Biochemist: The target is a type II toxin-antitoxin system PemK/MazF family toxin from Chloroflexota: MLERGDIVLARFPFTDRTGTKVRPVLILAEVPGPHRDFLVMFISSQLKQALAGINVILDTAHPAFLRTGLKTASVFKVAKVASLSESLIVGPIGQLDDEMFQVLIGRLVHLLQTGQLPTAD

The starting nanobody, numbered straight along its chain, is: EVKLVESGGGLVQPGGSLRLSCAASGSDFILLFWGWYRQTPGKQRDLVADILGDRNIYYGDSVKGRFTISRDNTKNTVYLQMNSLKPEDTAVYYCYGFLGPWDDYWGQGTQVTVSS

Predicted starting complex, target first:
């Protein structure tokens, strides 16, 4: 059963520019409705996409990194959220610890409530 | 450099069997996710089967019940056992391996031909 904070692989029906067929995403919430859809946050290994004040880097030295199932330092793209059908989800590869999950949620909520980037820590 | 090498393709009669293998060389890590895709000329690569870890397995509807995907982590290798082959299974079969974003790989493909 997929839960908030799970990191999963999701399928893409066609190859992107690099030929990638799957990508990790973070489960944010189940979407209420007649279908099993999930709100997800995109994850990238392109560290230049870590915009100051919003995106969060999780590097391999972080104590919770191994539990994520990610293999390299990764950027959680806080403003890149989508609704995905359960049928596109391959399965879980790990979990994000609760403290980091709440940091990501807080930044997304701040953006949604104010329209402004959070102050960088 | 990680490379995926497919083997086991060939010509076989309808109803026959083939076993495809794909081994990763040059990797210090066991691949997390493997997939088999197939392609006929002029069409997109279609997902045949994939496997995440040991237990999350998917088969395309046209091959369910006839094909079996499995993996051997000691050899960093994925397999596709193809039974009850039909002419419609004729295609180039590609192995796909995923270790992480921007760290995924395709093999060069192996031809499977099912013909009398």
């Amino acid at each position: 059963m997929l839960e908030r904070g799970d990191i999963v692989l999701a399928r893409f029906p066609f190859t992107d520019r690099t030929g990638t067929k799957v990508r990790p995403v973070l489960i944010l919430a189940e979407v209420p409705g007649p279908h099993r859809d999930f709100l997800v946050m995109f994850i990238s290994s392109q560290l230049k996409q870590a915009l100051a004040g919003i995106n969060v880097i999780l590097d391999t030295a972080h104590p919770a990194f191994l539990r994520t199932g990610l293999k390299t330092a990764s950027v959680f793209k806080v403003a890149k959220v989508a609704s995905l059908s359960e049928s596109l989800i391959v399965g879980p590869i790990g979990q994000l610890d609760d403290e980091m999950f709440q940091v990501l949620i807080g930044r997304l909520v701040h953006l949604l409530q104010t329209g402004q980037l959070p102050t960088a820590d | 450099e990680v490379k995926l090498v497919e083997s086991g393709g060939g010509l076989v009669q309808p109803g026959g069997s083939l076993r495809l293998s794909c081994a990763a060389s040059g990797s210090d890590f066991i691949l997390l996710f493997w997939g088999w895709y197939r392609q006929t000329p002029g069409k997109q690569r279609d997902l045949v089967a994939d496997i995440l870890g040991d237990r999350n397995i998917y088969y395309g509807d046209s091959v369910k019940g006839r094909f079996t995907i499995s993996r051997d982590n000691t050899k960093n290798t994925v397999y596709l056992q193809m039974n009850s082959l039909k002419p419609e299974d004729t295609a180039v079969y590609y192995c796909y391996g995923f270790l992480g974003p921007w760290d995924d790989y395709w093999g060069q493909g192996t031809q499977v031909t099912v013909s009398s």

Structural biologist: All the structures and binding changes here come from prediction, not experiment.

Biochemist: What does the mutant with F33V, F98V and L99Y do?

Structural biologist: It is expected to hurt badly. Binder F33 in CDR1 and F98 in CDR3 both cover target L9 and V22, with F33 also reaching V90, while binder L99 only grazes target K71. The mutant has no reliable docking. Two small valines may leave that hydrophobic patch underfilled.

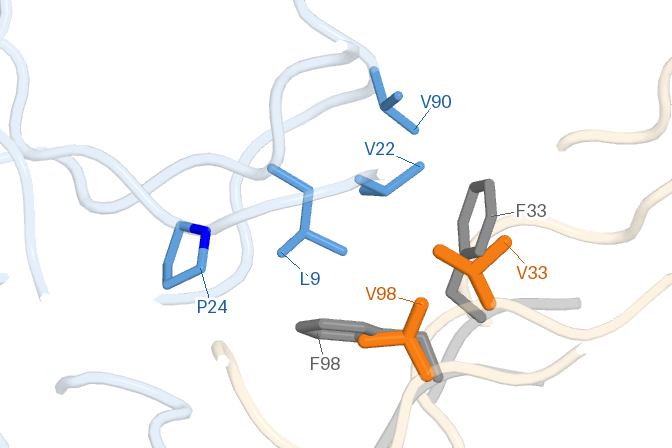
F33V and F98V near target L9, V22, P24 and V90, with old side chains gray, new ones orange and target residues blue. Dashes in these pictures mark polar contacts in a single prediction; the text counts only contacts that most of the models share.

Biochemist: What about L52Y, in CDR2?

Structural biologist: That should hurt. The leucine lies against target V90, G91 and I93, and with tyrosine the binding mode becomes uncertain. Perhaps the ring is too bulky.

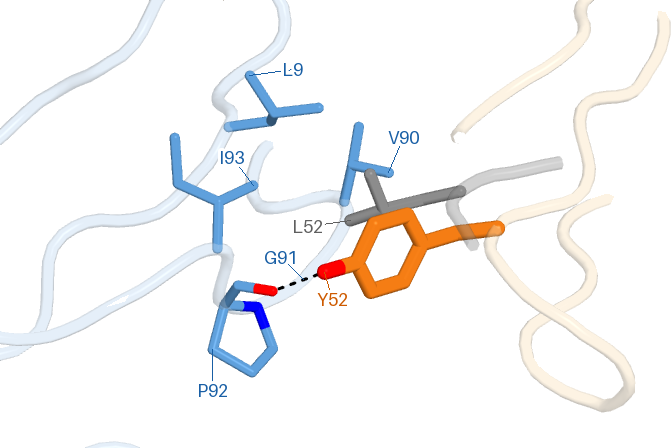
L52Y beside target L9 and V90 through I93.

Biochemist: And L52W?

Structural biologist: Tryptophan is expected to hurt too, and no dependable arrangement replaces leucine's contacts. Both results suggest little room for a large ring against this target strand.

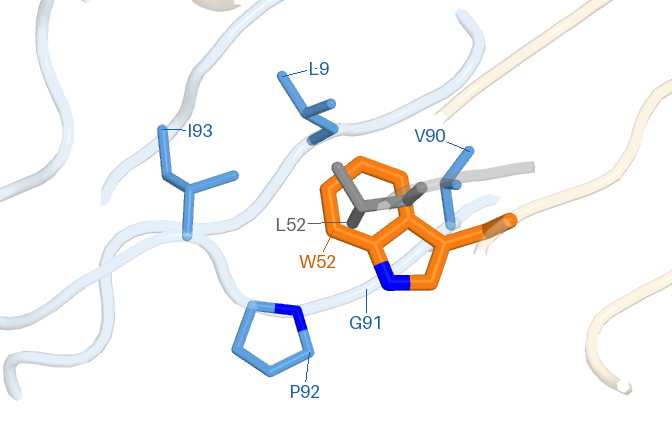
L52W beside target L9 and V90 through I93.

Biochemist: How do F33Y, W102F and D104A fare together?

Structural biologist: They are expected to hurt greatly. Originally, binder F33 covers the hydrophobic patch, and in CDR3, W102 touches target T18 and Q46 while D104 hydrogen-bonds to target T20. The mutant cannot be placed confidently, and no one mutation can be blamed from this alone.

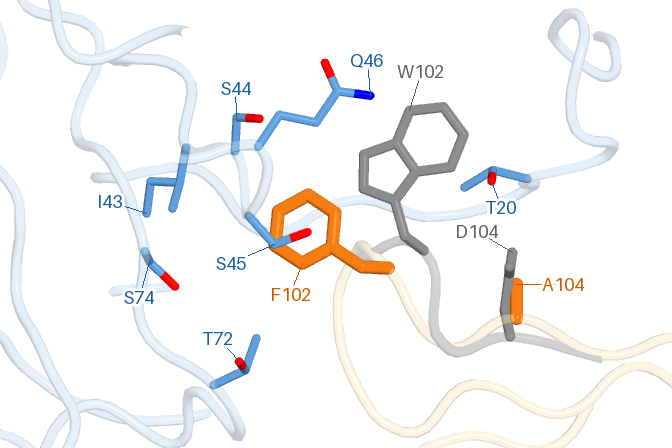
W102F and D104A overlaid on the earlier pose, near target T20, I43 through Q46, T72 and S74.

Biochemist: What about D104A by itself?

Structural biologist: Even alone, it should hurt severely. Alanine cannot make the hydrogen bond to target T20, and the docking becomes unreliable. The aspartate seems to anchor CDR3, and its loss could account for the previous result.

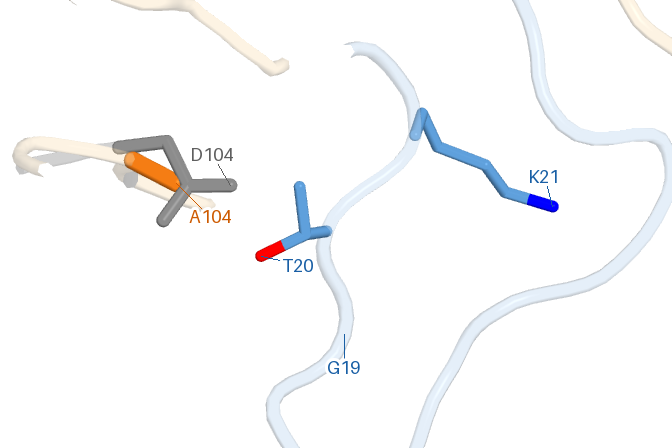
D104A overlaid on the earlier pose, near target G19, T20 and K21.

Biochemist: What happens with F98R?

Structural biologist: Expect it to hurt. No convincing complex emerges, plausibly because a charge replaces the ring against nonpolar target L9 and V22.

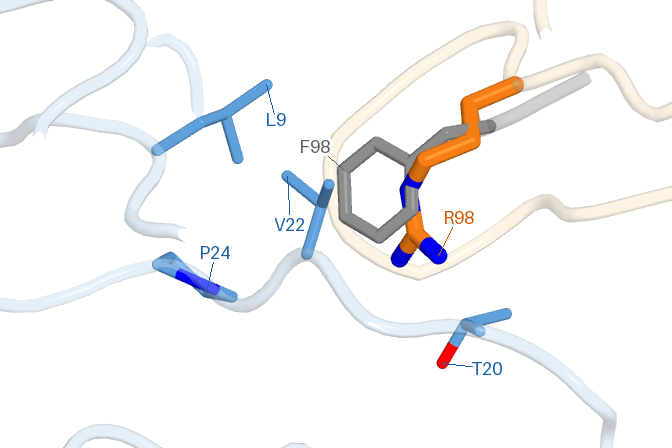
F98R near target L9, T20, V22 and P24.

Biochemist: And F98L?

Structural biologist: This is expected to help greatly, and it becomes the working design. Leucine keeps target L9 but lets go of V22. Binder P101 gains target G69, L70 and I93 while losing its backbone hydrogen bond to S45. Binder L32 leaves target I93, and binder W102 leaves target T18. A smaller, still hydrophobic side chain may let CDR3 settle better.

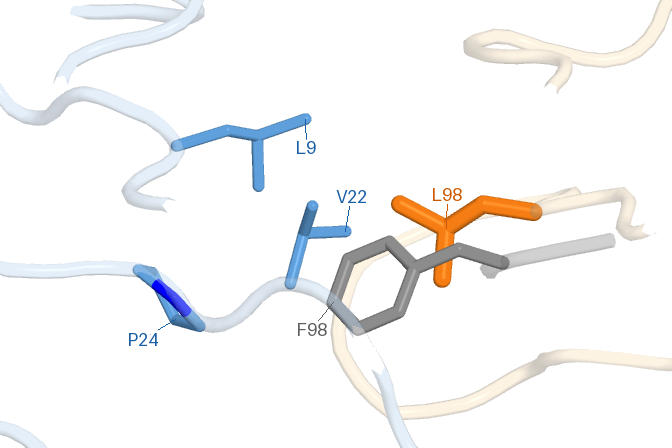
F98L near target L9, V22 and P24.

Biochemist: What do F33Y, N56Y and W102F add?

Structural biologist: The trio should help, and all are carried forward. Binder Y33 retains target L9, V22 and V90. In CDR2, N56 only brushed target V90 and G91, whereas Y56 rests on G91 and P92. Binder W102 by now lies against target P24, I43, S44, S45, L70 and S74; phenylalanine trades L70 and S74 for R23 and T72. Binder L32 also regains target I93. Closer ring packing may explain the gain, but the credit is shared.

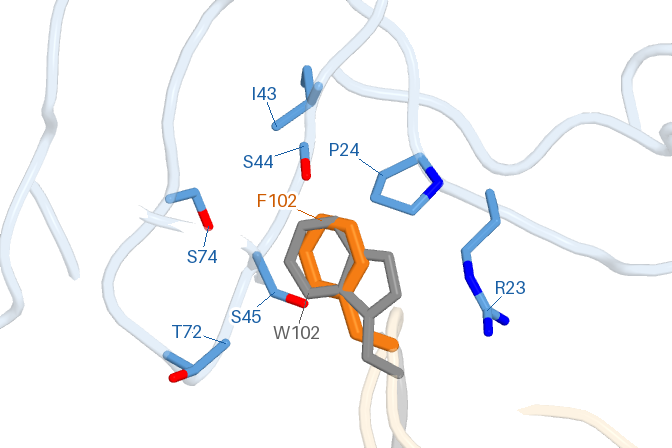
W102F among target R23, P24, I43 through S45, T72 and S74.

Biochemist: How about Y96F, F102L and D104S, all in CDR3?

Structural biologist: They are expected to hurt. Binder Y96 touches target V22 and hydrogen-bonds to its backbone, and binder D104 now forms a salt bridge with target R23. Neither replacement holds a lasting contact. Leucine at 102 also loses target R23 and T72. Any of these losses could matter.

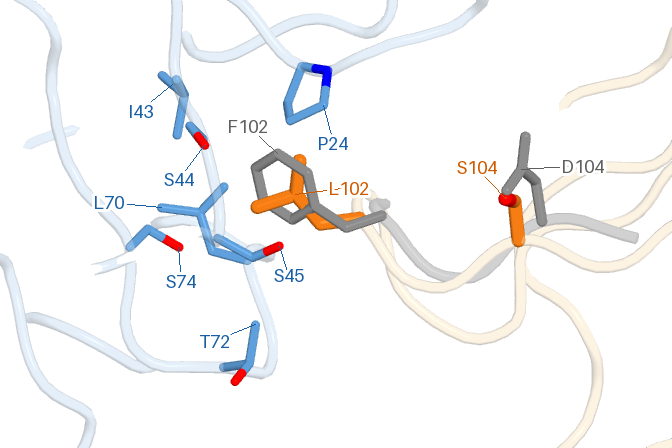
F102L and D104S near target P24, I43 through S45, L70, T72 and S74.

Biochemist: And D50W, Y96F and D104W?

Structural biologist: That set should hurt a great deal, leaving no trustworthy docking. It removes the acid of binder D50, in CDR2, which pairs with target R11, along with D104's acid and Y96's hydroxyl. Bulky rings probably make poor partners for the target's arginines here.

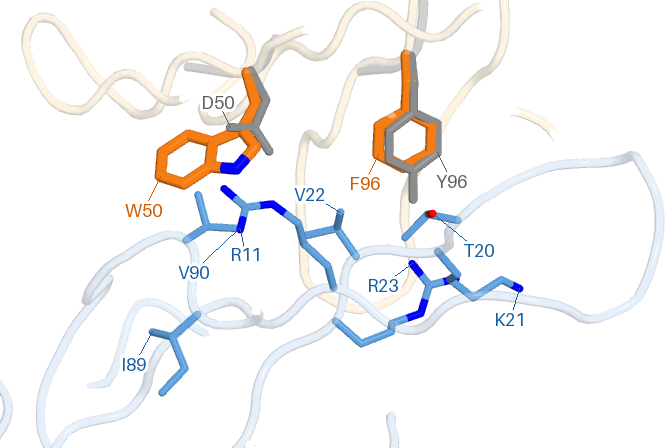
Y96F and D50W overlaid on the earlier pose, near target R11, T20 through R23, I89 and V90.

Biochemist: What comes of L32V, L98F and D104G?

Structural biologist: Together they are expected to hurt heavily. In CDR1, valine falls short of target L9 and I93, which L32 reaches, and glycine gives up the bridge to target R23. F98 touches target L9 and V22, as L98 now does, but binder Y96 loses its packing against V22.

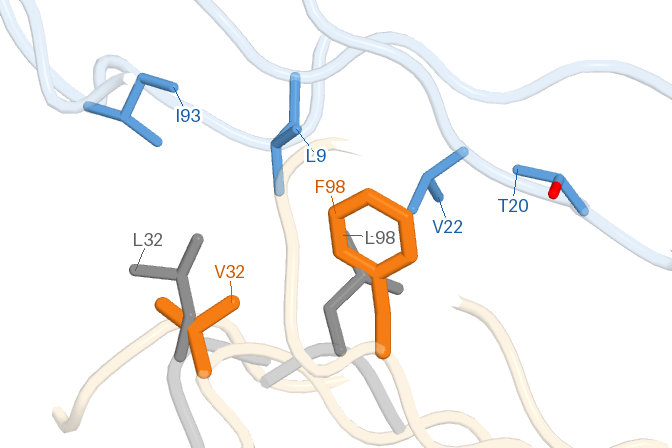
L98F and L32V near target L9, T20, V22 and I93.

Biochemist: What about F102V alone?

Structural biologist: It should hurt sharply. Valine keeps target P24 and S45 but loses R23, I43, S44 and T72. This site appears to need a side chain broad enough to span it.

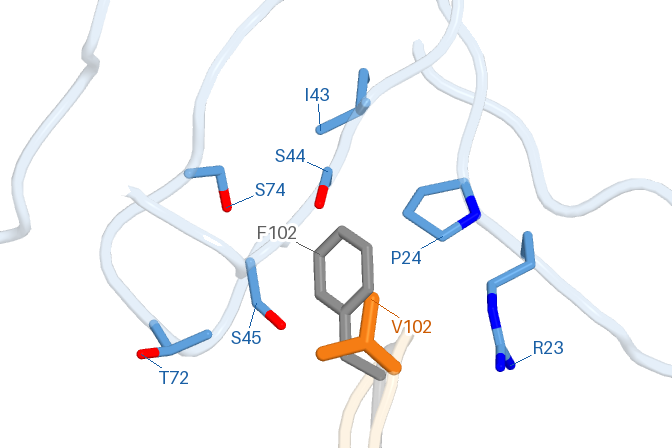
F102V among target R23, P24, I43 through S45, T72 and S74.

Biochemist: How do F29R, I30P and G100N fare?

Structural biologist: They are expected to help, and they join the working design. In CDR3, N100 leans against target K71, which glycine hardly reached. Binder positions 29 and 30, in CDR1, have no persistent target contact before or after. They might alter the loop's shape, so the asparagine cannot take sole credit.

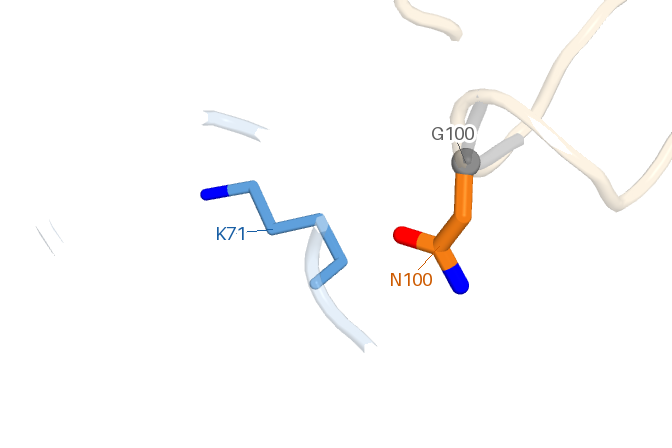
G100N beside target K71.

Biochemist: And D50T, Y56F and F102S?

Structural biologist: Expect these to hurt considerably, with no clear binding mode. Threonine cannot form the salt bridge to target R11, and serine is probably too small for the site around target P24 and I43. Binder position 56 keeps a ring, formerly against target G91 and P92, but the effect of losing its hydroxyl is unresolved.

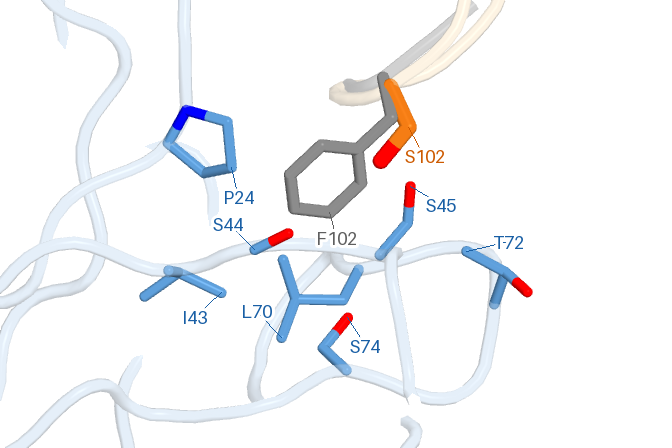
F102S among target P24, I43 through S45, L70, T72 and S74.

Biochemist: What about Y33F, Y56N and P101A?

Structural biologist: They too are expected to hurt badly. Binder F33 keeps the same neighbours, but N56 retreats from target P92 to skim V90 and G91. Alanine keeps proline's contacts with target P24 and L70, but loses K71 and I93. Binder L98 also slips off target V22, and binder F102 off target R23, suggesting a looser CDR3.

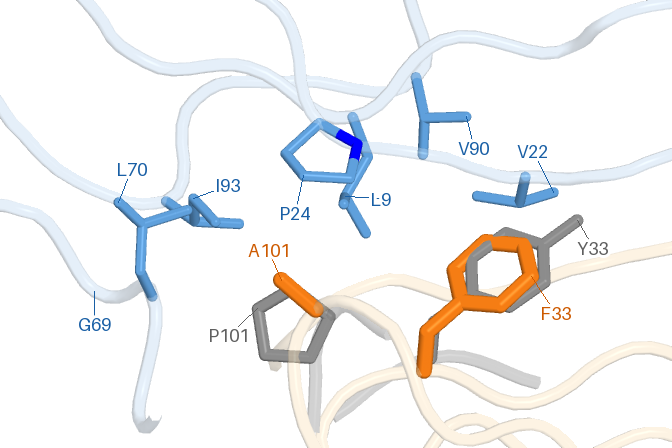
P101A and Y33F near target L9, V22, P24, G69, L70, V90 and I93.

Biochemist: What do Y96M, L98R and P101E do?

Structural biologist: They should hurt severely, and the complex becomes uncertain. Methionine lacks the hydroxyl for target V22's backbone. The other mutations bring charges to largely nonpolar spots, by target L9 and V22 and by P24, L70 and I93, which is probably costly.

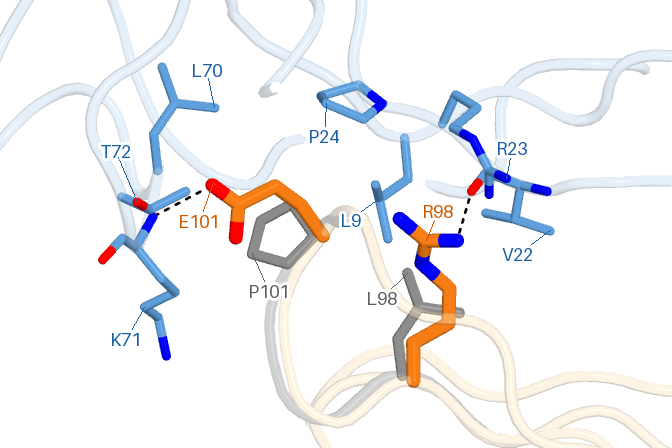
P101E and L98R near target L9, V22 through P24 and L70 through T72.

Biochemist: And Y33F, D50T and L52T?

Structural biologist: This mutant is expected to hurt greatly, and it has no credible docking. Position 33 stays aromatic, but the acid facing target R11 is gone. The short, polar threonine at 52 probably also covers target L9, V90, G91 and I93 less well than leucine.

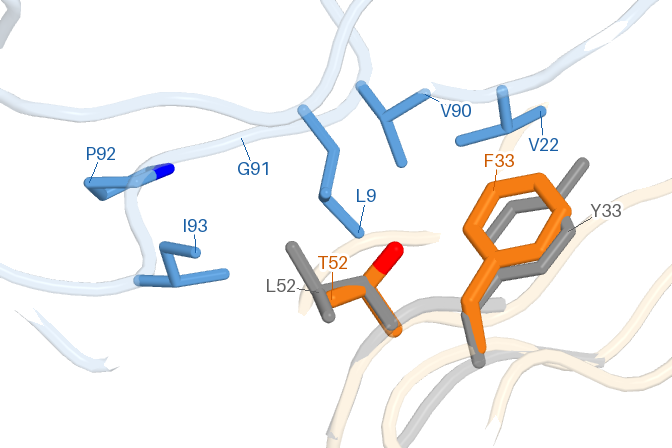
L52T and Y33F overlaid on the earlier pose, near target L9, V22 and V90 through I93.

Biochemist: What about Y58R, in CDR2?

Structural biologist: It is expected to make little difference, so the working design stays. Tyrosine rests against target R11. Arginine gains target V90 and a hydrogen bond to the backbone of S87, but brings like charge near R11. That target arginine loses binder L47 and its bridge to D50, while gaining binder Y37. Gains and losses may cancel.

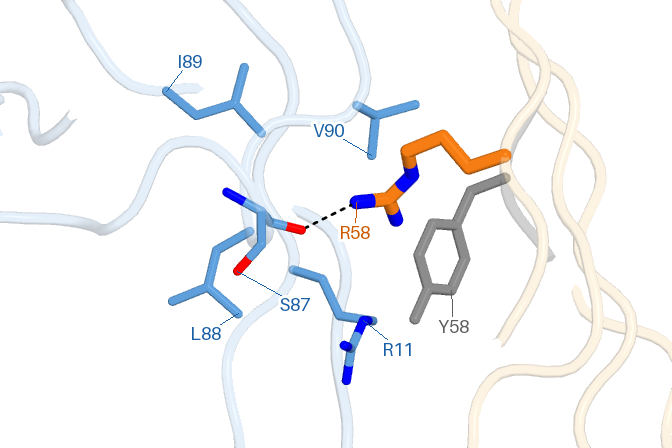
Y58R near target R11 and S87 through V90.

Biochemist: Which design is best overall?

Structural biologist: The one carrying F29R, I30P, F33Y, N56Y, F98L, G100N and W102F. It has a confidently modelled interface and is predicted to bind far better than the start.

Its sequence is: EVKLVESGGGLVQPGGSLRLSCAASGSDRPLLYWGWYRQTPGKQRDLVADILGDRYIYYGDSVKGRFTISRDNTKNTVYLQMNSLKPEDTAVYYCYGLLNPFDDYWGQGTQVTVSS

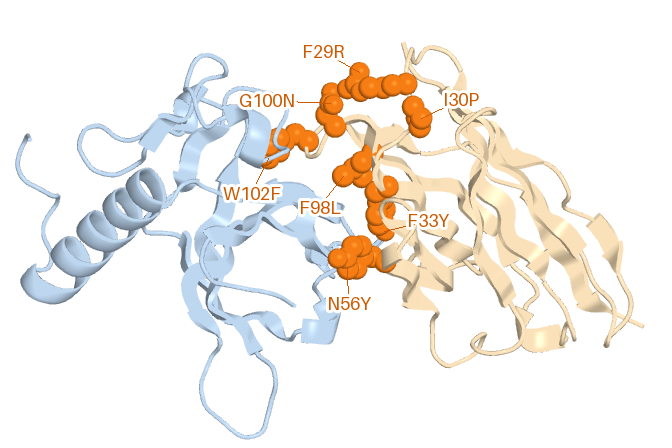
The whole final complex, with the target pale blue, the binder pale orange and side chains that differ from the start as orange spheres.

Biochemist: So what does this target want from a binder?

Structural biologist: The predictions favor close hydrophobic cover over target L9, V22 and V90 through I93, from leucines at binder positions 32, 52 and 98 and aromatic rings at 33 and 56. In CDR3, they favor P101 against target P24, L70 and I93, and a broad ring such as F102 across target P24 and I43 through S45.

The favored polar contacts are binder D104 with target R23, binder D50 with target R11, and binder Y96 with the backbone of target V22, with N100 alongside target K71. Of these, only position 104 was changed alone, and the D50 bridge can be traded away without a predicted net cost.

The predictions argue against large rings at binder position 52, arginine at 98, small side chains at 102 and removing the acid at 104.